Target, a STAS domain-containing protein from Gammaproteobacteria: MNTIKDDKYMVVYQPEQANIIFSGSFMLNGTSAYEPILELMKTAAEEQTINPLTIDIRQLQFINSSGINMMTKFVMYITEVKQLKTEVILLITQTTTWQRKLSINLQRLMPSLQEKLA

Starting minibinder: NRFRENLEEFLSEGGDERQLFVQFIILDALIDLMEENPDIDPEEAIDEFEELGNKFEDKFEDAEDDEEAAEAFEELEQEVREIVRRFQ

This is the structural model for those sequences.
Amino acid sequence: MNTIKDDKYMVVYQPEQANIIFSGSFMLNGTSAYEPILELMKTAAEEQTINPLTIDIRQLQFINSSGINMMTKFVMYITEVKQLKTEVILLITQTTTWQRKLSINLQRLMPSLQEKLA
Amino acid sequence: NRFRENLEEFLSEGGDERQLFVQFIILDALIDLMEENPDIDPEEAIDEFEELGNKFEDKFEDAEDDEEAAEAFEELEQEVREIVRRFQ
């Protein structure tokens, strides 16, 4: 399954483009509600061995505490749990200050993470 | 001084930006703890700080004015320090 969709948010994995797109407002209740999204991201990171995997959050309007922790677990999965070689690009919009703060913190956990502005 | 600067920035934010600012303070503290204490179980630390973030999401959503929000922010800073102490 490559799409997780709700009235308020969507996650789409595009395997041929090595791209995961987040859109809308993520306010899921608790860690267990984020597990399907985390598993989609882990699967993408394991599948994408040639081209960098892009995590596109330009359309992400809001993300709650459990969502941010899900992102933390994703980068730790790559670097600490599995030690994958997957290159990751975080694609953010320049007009959103909080996305830059998220990028900076994720880069502390995964120094190889690349930030891309568009 | 850092507390005062964070409180001033927090109060200058509104709505969703205020919530996100808080989550990044929590995330900064988590990462600081893990960097300073490389022997701790990162999953345990992540879970503790997630629980804290969830608790304070509710408190900030329920705050009726800036005075209540500032009080909740002060409580958050104290609870962050308490969690950090338990891991050290």
């Amino acid at each position: 399954m490559n799409t997780i969709k709700d009235d308020k948010y969507m996650v789409v994995y595009q395997p041929e483009q090595a791209n995961i797109i987040f859109s809308g407002s993520f306010m899921l209740n608790g860690t267990s509600a984020y597990e399907p999204i985390l598993e989609l991201m882990k699967t993408a990171a394991e599948e994408q061995t040639i081209n960098p995997l892009t995590i596109d959050i330009r359309q992400l309007q809001f993300i709650n505490s459990s969502g941010i922790n899900m992102m933390t677990k994703f980068v730790m999965y790559i670097t600490e749990v599995k030690q994958l070689k997957t290159e990751v690009i975080l694609l953010i919009t320049q007009t959103t200050t909080w996305q830059r703060k998220l990028s900076i913190n994720l880069q502390r956990l995964m120094p190889s993470l690349q930030e891309k502005l568009a | 001084n850092r507390f005062r600067e964070n409180l001033e920035e927090f109060l200058s934010e509104g709505g969703d930006e205020r919530q996100l600012f808080v989550q990044f303070i929590i995330l900064d503290a988590l990462i600081d703890l893990m960097e300073e204490n490389p022997d701790i179980d990162p999953e345990e630390a992540i879970d503790e700080f997630e629980e804290l973030g969830n608790k304070f999401e509710d408190k900030f959503e329920d705050a009726e004015d800036d005075e209540e929000a500032a009080e909740a922010f002060e409580e958050l800073e104290q609870e962050v320090r308490e969690i950090v102490r338990r891991f050290q």

All structures and binding effects described here, however plausible, were computed rather than measured.

## Candidate 1: Leu27Thr

Leu27Thr, in binder helix 2, was predicted to diminish binding. Threonine still lay against target Asn105, as leucine had, but neighboring contacts shifted: binder Gln23 lost its hydrogen bond to target Ser65, and binder Phe24 left target Trp98. The shorter, β-branched side chain may have seated the helix less well. The starting design remained the incumbent.

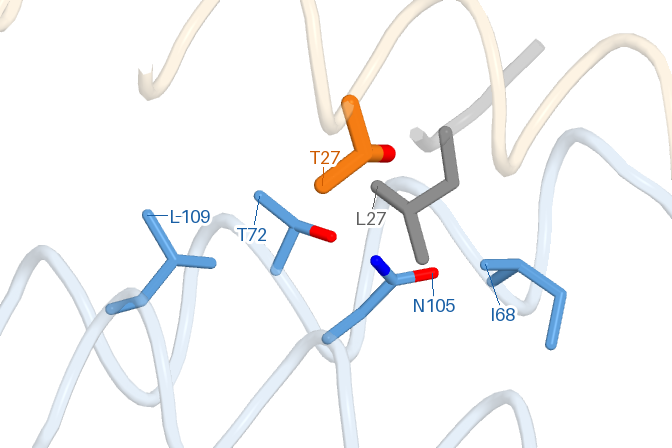
Leu27Thr, with the old side chain gray, the new one orange, and target Ile68, Thr72, Asn105 and Leu109 blue. The close-ups each come from a single predicted structure, whose polar contacts are dashed; the text counts only contacts that most of the models share.

## Candidate 2: Glu50Ile

The helix 3 mutation Glu50Ile was expected to reduce affinity and was dropped. Glutamate had hydrogen-bonded to target Thr31 and Ser66 while resting against Ser66 and Asn69. Isoleucine kept only the Asn69 contact, probably leaving the target's hydroxyl groups without a polar partner.

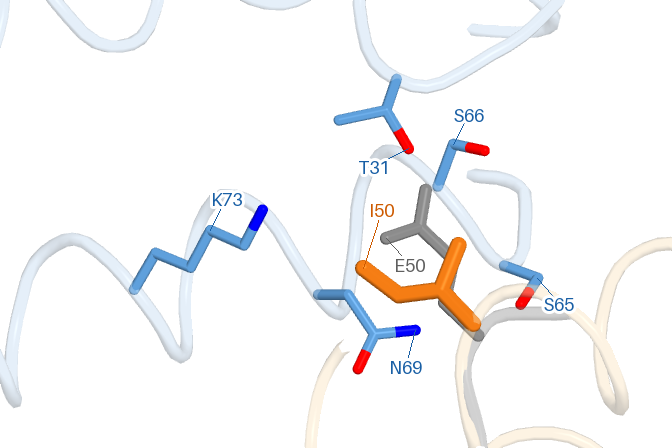
Glu50Ile beside target Thr31, Ser66 and Asn69.

## Candidate 3: Asp28Ser

Asp28Ser, in helix 2, was predicted to boost binding. Aspartate had formed a hydrogen bond to target Asn105 and a salt bridge with target Arg108, whereas serine simply hydrogen-bonded to Arg108. These contacts do not explain the gain, although a small neutral group may cost less to remove from water. This candidate became the incumbent.

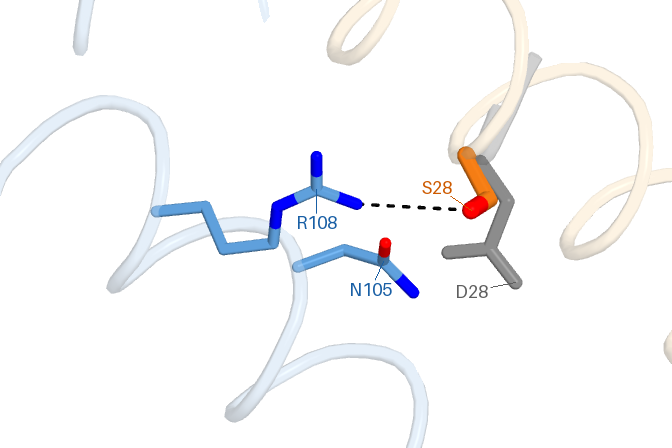
Asp28Ser beside target Asn105 and Arg108.

## Candidate 4: Leu20Gln

Leu20Gln, in helix 2, left predicted affinity about the same and was not retained. Glutamine preserved leucine's contacts with target Phe62, Ile63 and Trp98 and added a hydrogen bond to the Ile63 backbone. Losses elsewhere may have offset this, since binder Asp16 left target Phe62 and binder Asn54 stopped hydrogen-bonding to target Ser66.

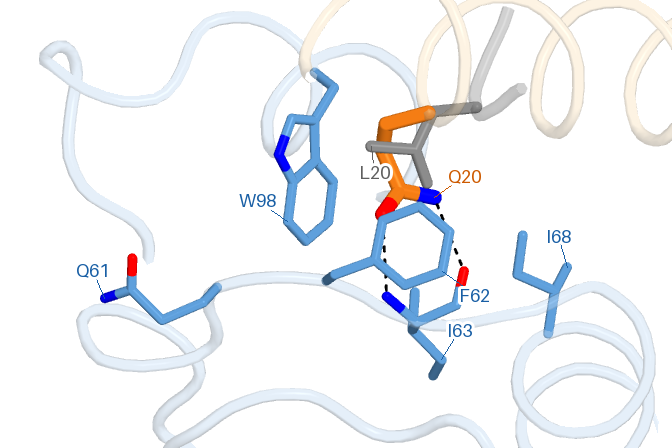
Leu20Gln among target Phe62, Ile63 and Trp98.

## Candidate 5: Gln19Ile, Ile31Val, Asp58Glu

Together, Gln19Ile, Ile31Val and Asp58Glu made little difference to predicted binding. In helix 2, position 19 still met target Phe62, while Val31 kept target Arg108 and Leu109 but no longer reached Asn105. Binder Ser28 lost its hydrogen bond to target Arg108. Position 58, in helix 3, had no lasting target contact in either form. The incumbent stood.

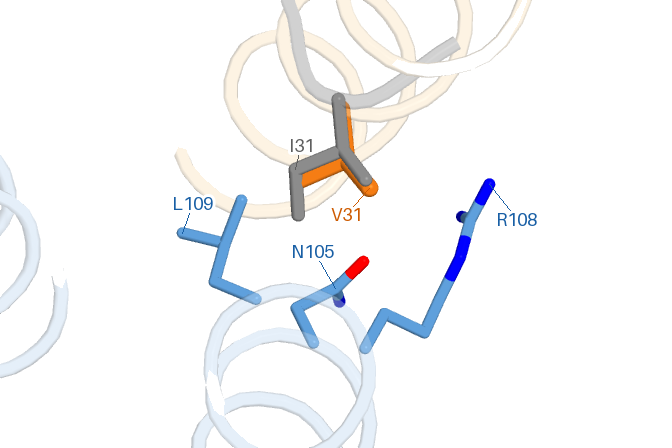
Ile31Val near target Asn105, Arg108 and Leu109.

## Candidate 6: Leu30Ser, Glu35Arg, Glu57Asp

The candidate carrying Leu30Ser, Glu35Arg and Glu57Asp was predicted to bind more weakly and was discarded. In helix 2, Ser30 lost leucine's glancing contact with target Thr72, and Arg35 replaced a salt bridge to target Arg108 with a nearby like charge. In helix 3, Asp57 hydrogen-bonded to target Ser65, though no longer to its backbone. Repulsion between the arginines is a plausible cause, but was not isolated.

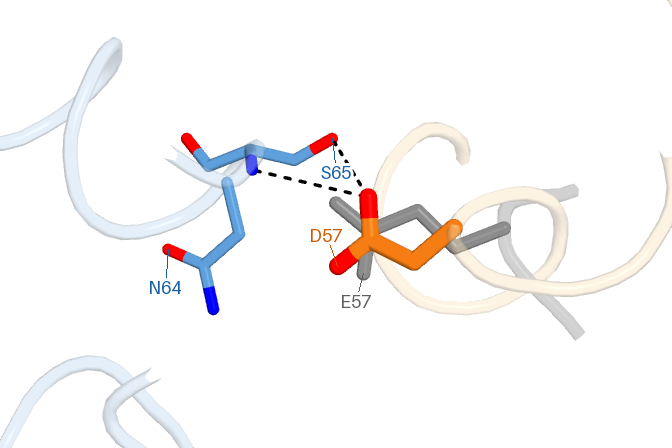
Glu57Asp beside target Asn64 and Ser65.

## Candidate 7: Ile31Glu

Ile31Glu was expected to reduce affinity. Glutamate maintained isoleucine's contacts with target Asn105, Arg108 and Leu109, adding a hydrogen bond to Asn105 and a salt bridge with Arg108. Binder Ser28 switched its hydrogen bond from Arg108 to Asn105. The new bonds probably did not repay the cost of partly burying a charge beside a leucine. The incumbent kept Ile31.

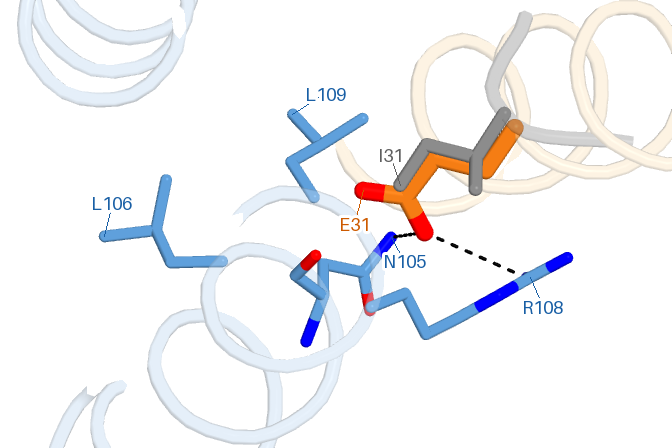
Ile31Glu among target Asn105, Leu106, Arg108 and Leu109.

## Candidate 8: Ile31Val

On its own, Ile31Val left expected affinity essentially unchanged and was not adopted. Valine again touched target Arg108 and Leu109 without reaching Asn105. Binder Met34 gained contact with target Leu109, while binder Ser28 lost its bond to target Arg108. Nonpolar character thus seemed to matter more at position 31 than exact length.

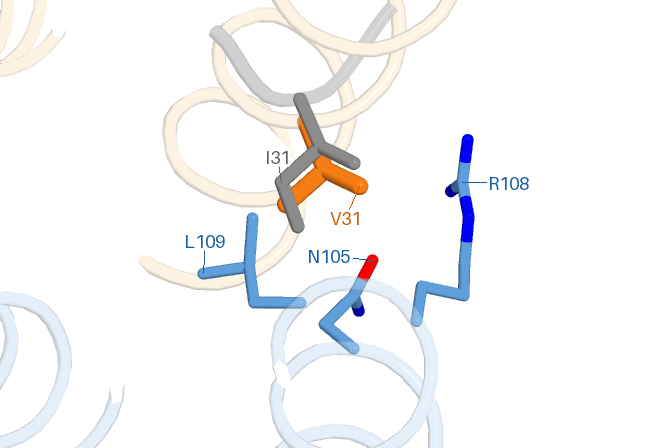
Ile31Val facing target Asn105, Arg108 and Leu109.

## Candidate 9: Glu9Asp, Phe21Tyr, Ile46Tyr

Combining Glu9Asp, Phe21Tyr and Ile46Tyr, in helices 1, 2 and 3 respectively, was predicted to diminish binding sharply. The shorter Asp9 lost the salt bridge with target Lys101, which binder Tyr21 now contacted more fully than phenylalanine had. Binder Tyr46 kept target Thr72 and Lys73 and added contact with Asn69, including a hydrogen bond to its backbone. The lost ion pair or the bulky ring at 46 could be responsible, but the effects were not separated. None of the mutations was kept.

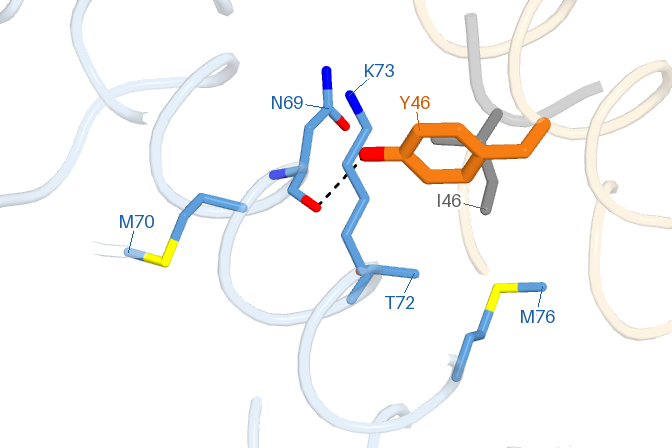
Ile46Tyr near target Asn69, Thr72, Lys73 and Met76.

## Candidate 10: Ile31Val, Glu35Leu, Ile46Leu

Combining Ile31Val, Glu35Leu and Ile46Leu was expected to enhance affinity. Binder Val31 behaved as before, and Leu35 traded the salt bridge with target Arg108 for nonpolar contact with it. Binder Leu46 kept target Thr72 and Lys73, reached Asn69 and Met76, and hydrogen-bonded to Asn69 through its own backbone. Since Ile31Val alone had been neutral, better packing by one or both leucines is a likely explanation. All three mutations entered the incumbent.

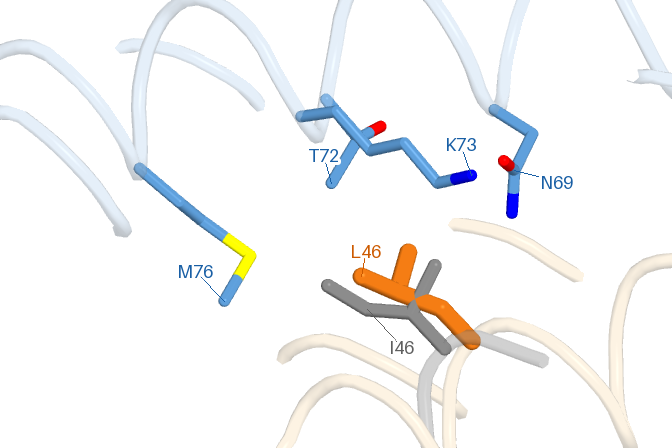
Ile46Leu near target Asn69, Thr72, Lys73 and Met76.

## Candidate 11: Phe24Leu

With Phe24Leu in helix 2, the design was predicted to bind more tightly and became the incumbent. Leucine retained phenylalanine's contacts with target Trp98, Lys101 and Leu102 but gave up Ile68. No added contact accounts for the improvement; the smaller side chain may simply have fitted this largely hydrophobic patch with less strain.

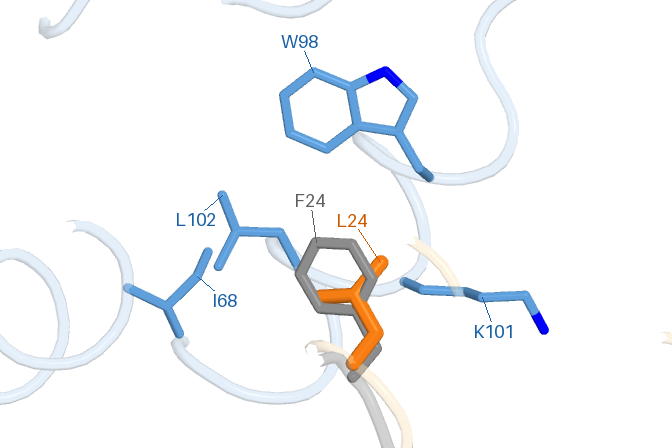
Phe24Leu among target Ile68, Trp98, Lys101 and Leu102.

## Candidate 12: Asp32Thr

Predicted binding held steady with Asp32Thr, in helix 2. A hydrogen bond to target Arg108 replaced the salt bridge, suggesting that a neutral polar partner served about as well as a charged one. The incumbent kept Asp32.

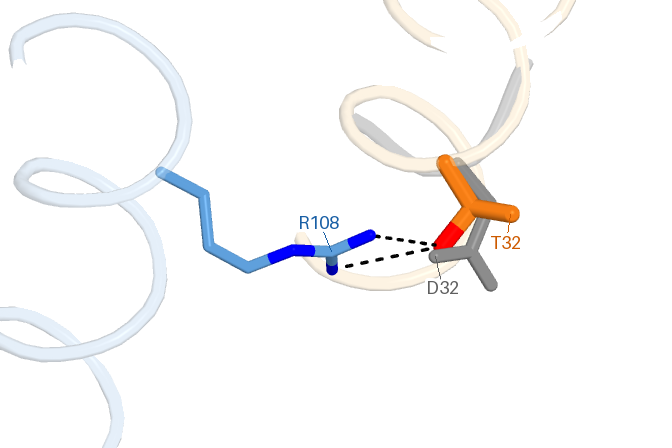
Asp32Thr beside target Arg108.

## Candidate 13: Leu20Gln

Leu20Gln, now made in the updated incumbent, again had little effect on expected affinity and was set aside. Glutamine stayed against target Phe62 and Trp98 and hydrogen-bonded to the Ile63 backbone. Possibly cancelling that gain, binder Asp16 left target Phe62, and binder Glu57 lost its bond to the backbone of target Ser65.

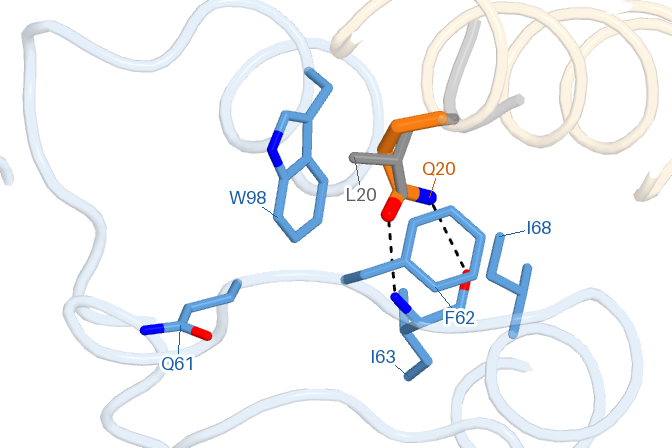
Leu20Gln near target Phe62, Ile63 and Trp98.

## Candidate 14: Leu27Trp

The Leu27Trp candidate was predicted to bind far more weakly. Tryptophan kept leucine's contacts with target Ile68 and Asn105, reached Leu102 and Leu106, and hydrogen-bonded to Thr72. However, binder Asp16, Leu46 and Glu50 lost contact with target Phe62, Met76 and Asn69, respectively. The large ring may have wedged the surfaces out of alignment. Leu27 was retained.

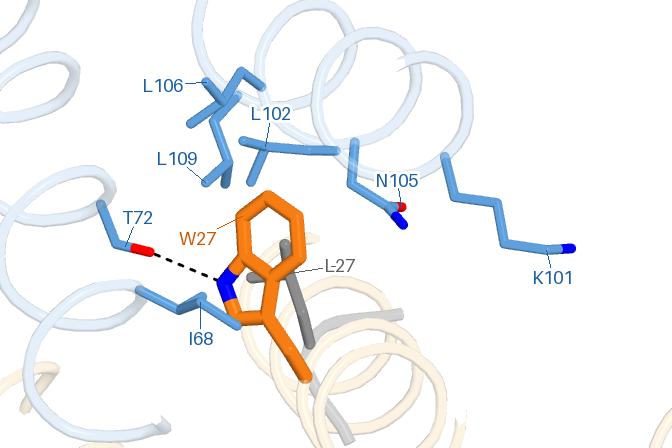
Leu27Trp among target Ile68, Thr72, Leu102, Asn105 and Leu106.

## Candidate 15: Pro42Lys

Pro42Lys, in helix 3, was predicted to bind about as tightly as the incumbent and was not carried forward. Both residues touched target Met76, with lysine's methylene groups perhaps standing in for the proline ring.

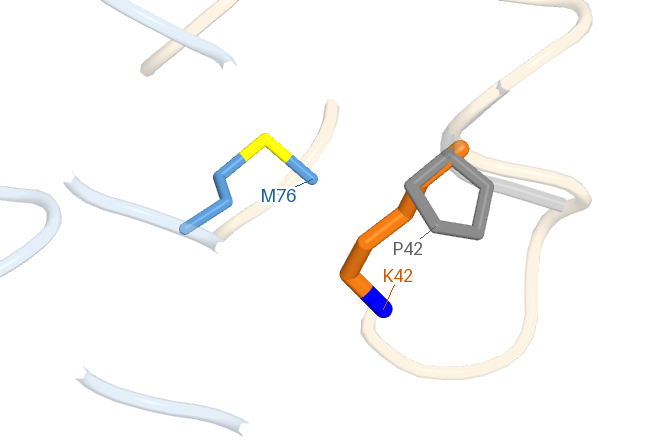
Pro42Lys beside target Met76.

## Candidate 16: Asp16Ala, Gln19His, Leu35Pro

Asp16Ala, Gln19His and Leu35Pro, all in helix 2, were together expected to reduce affinity greatly. Binder Asp16 and Gln19 had rested against target Phe62, and binder Leu35 against target Arg108. The mutant could not be placed reliably on the target, so its contacts are unknown. Proline, which lacks a backbone amide hydrogen, may have disrupted the helix, though the other mutations cannot be excluded. The incumbent stood.

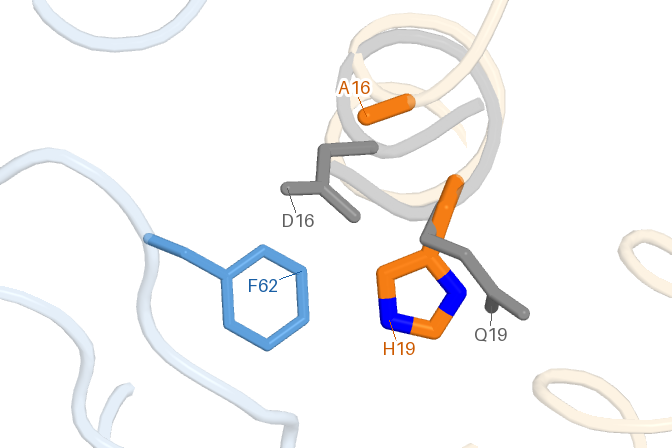
Gln19His and Asp16Ala near target Phe62.

## Candidate 17: Asn54His

Asn54His, in helix 3, produced no clear change in predicted binding and was not kept. Asparagine had only grazed target Ser65 and Ser66, whereas histidine hydrogen-bonded to Ser66. Binder Glu50 meanwhile lost its bond to the backbone of target Thr31, perhaps making an even exchange.

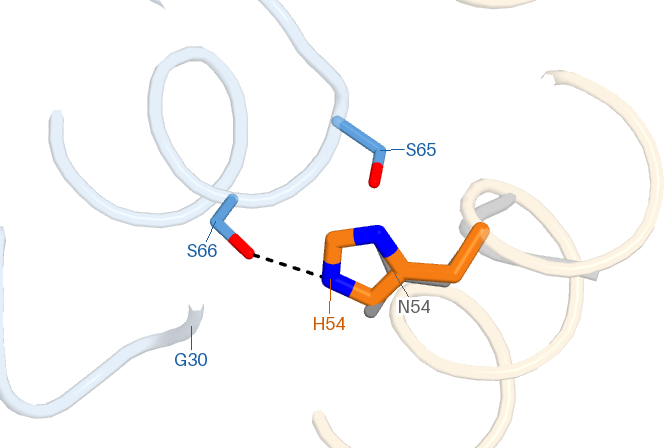
Asn54His near target Gly30, Ser65 and Ser66.

## Final design and target preferences

The best design was candidate 11, carrying Phe24Leu, Asp28Ser, Ile31Val, Glu35Leu and Ile46Leu. It was predicted to bind far more tightly than the starting design, with a confidently modelled interface.

Final sequence: NRFRENLEEFLSEGGDERQLFVQLIILSALVDLMLENPDIDPEEALDEFEELGNKFEDKFEDAEDDEEAAEAFEELEQEVREIVRRFQ

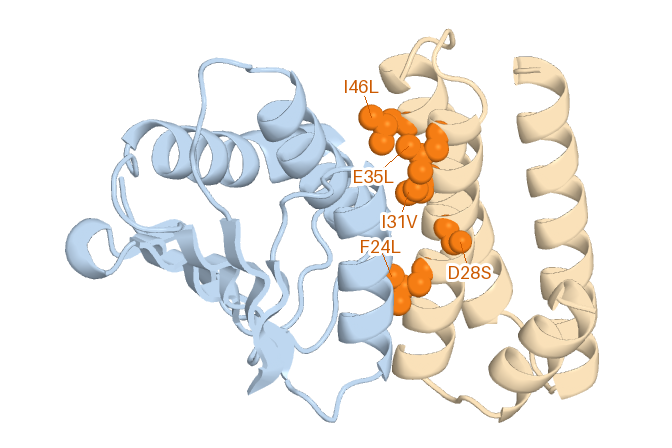
The final complex, with the target pale blue, the binder pale orange, and side chains that differ from the start as orange spheres.

The predictions favor an interface carried by medium-sized aliphatic side chains on binder helices 2 and 3. These include Leu24 against target Trp98, Lys101 and Leu102; Leu27 against target Ile68 and Asn105; and valine or isoleucine at 31 against target Arg108 and Leu109. Binder Leu35, on target Arg108, and binder Leu46, on target Thr72, Lys73 and Met76, are supported only in combination.

Among polar binder positions, the predictions favor serine over aspartate at 28, and glutamate at 50 to hydrogen-bond with target Thr31 and Ser66. More tentatively, they favor keeping binder Glu9 paired with target Lys101. Binder positions 20, 32, 42 and 54 tolerated the alternatives tried.

The predictions disfavor threonine or tryptophan at 27, glutamate at 31 and isoleucine at 50. Arginine or proline at 35 and tyrosine at 46 are suspect, though never tested alone. Overall, a side chain's fit appeared to matter more for predicted affinity than extra hydrogen bonds or added bulk.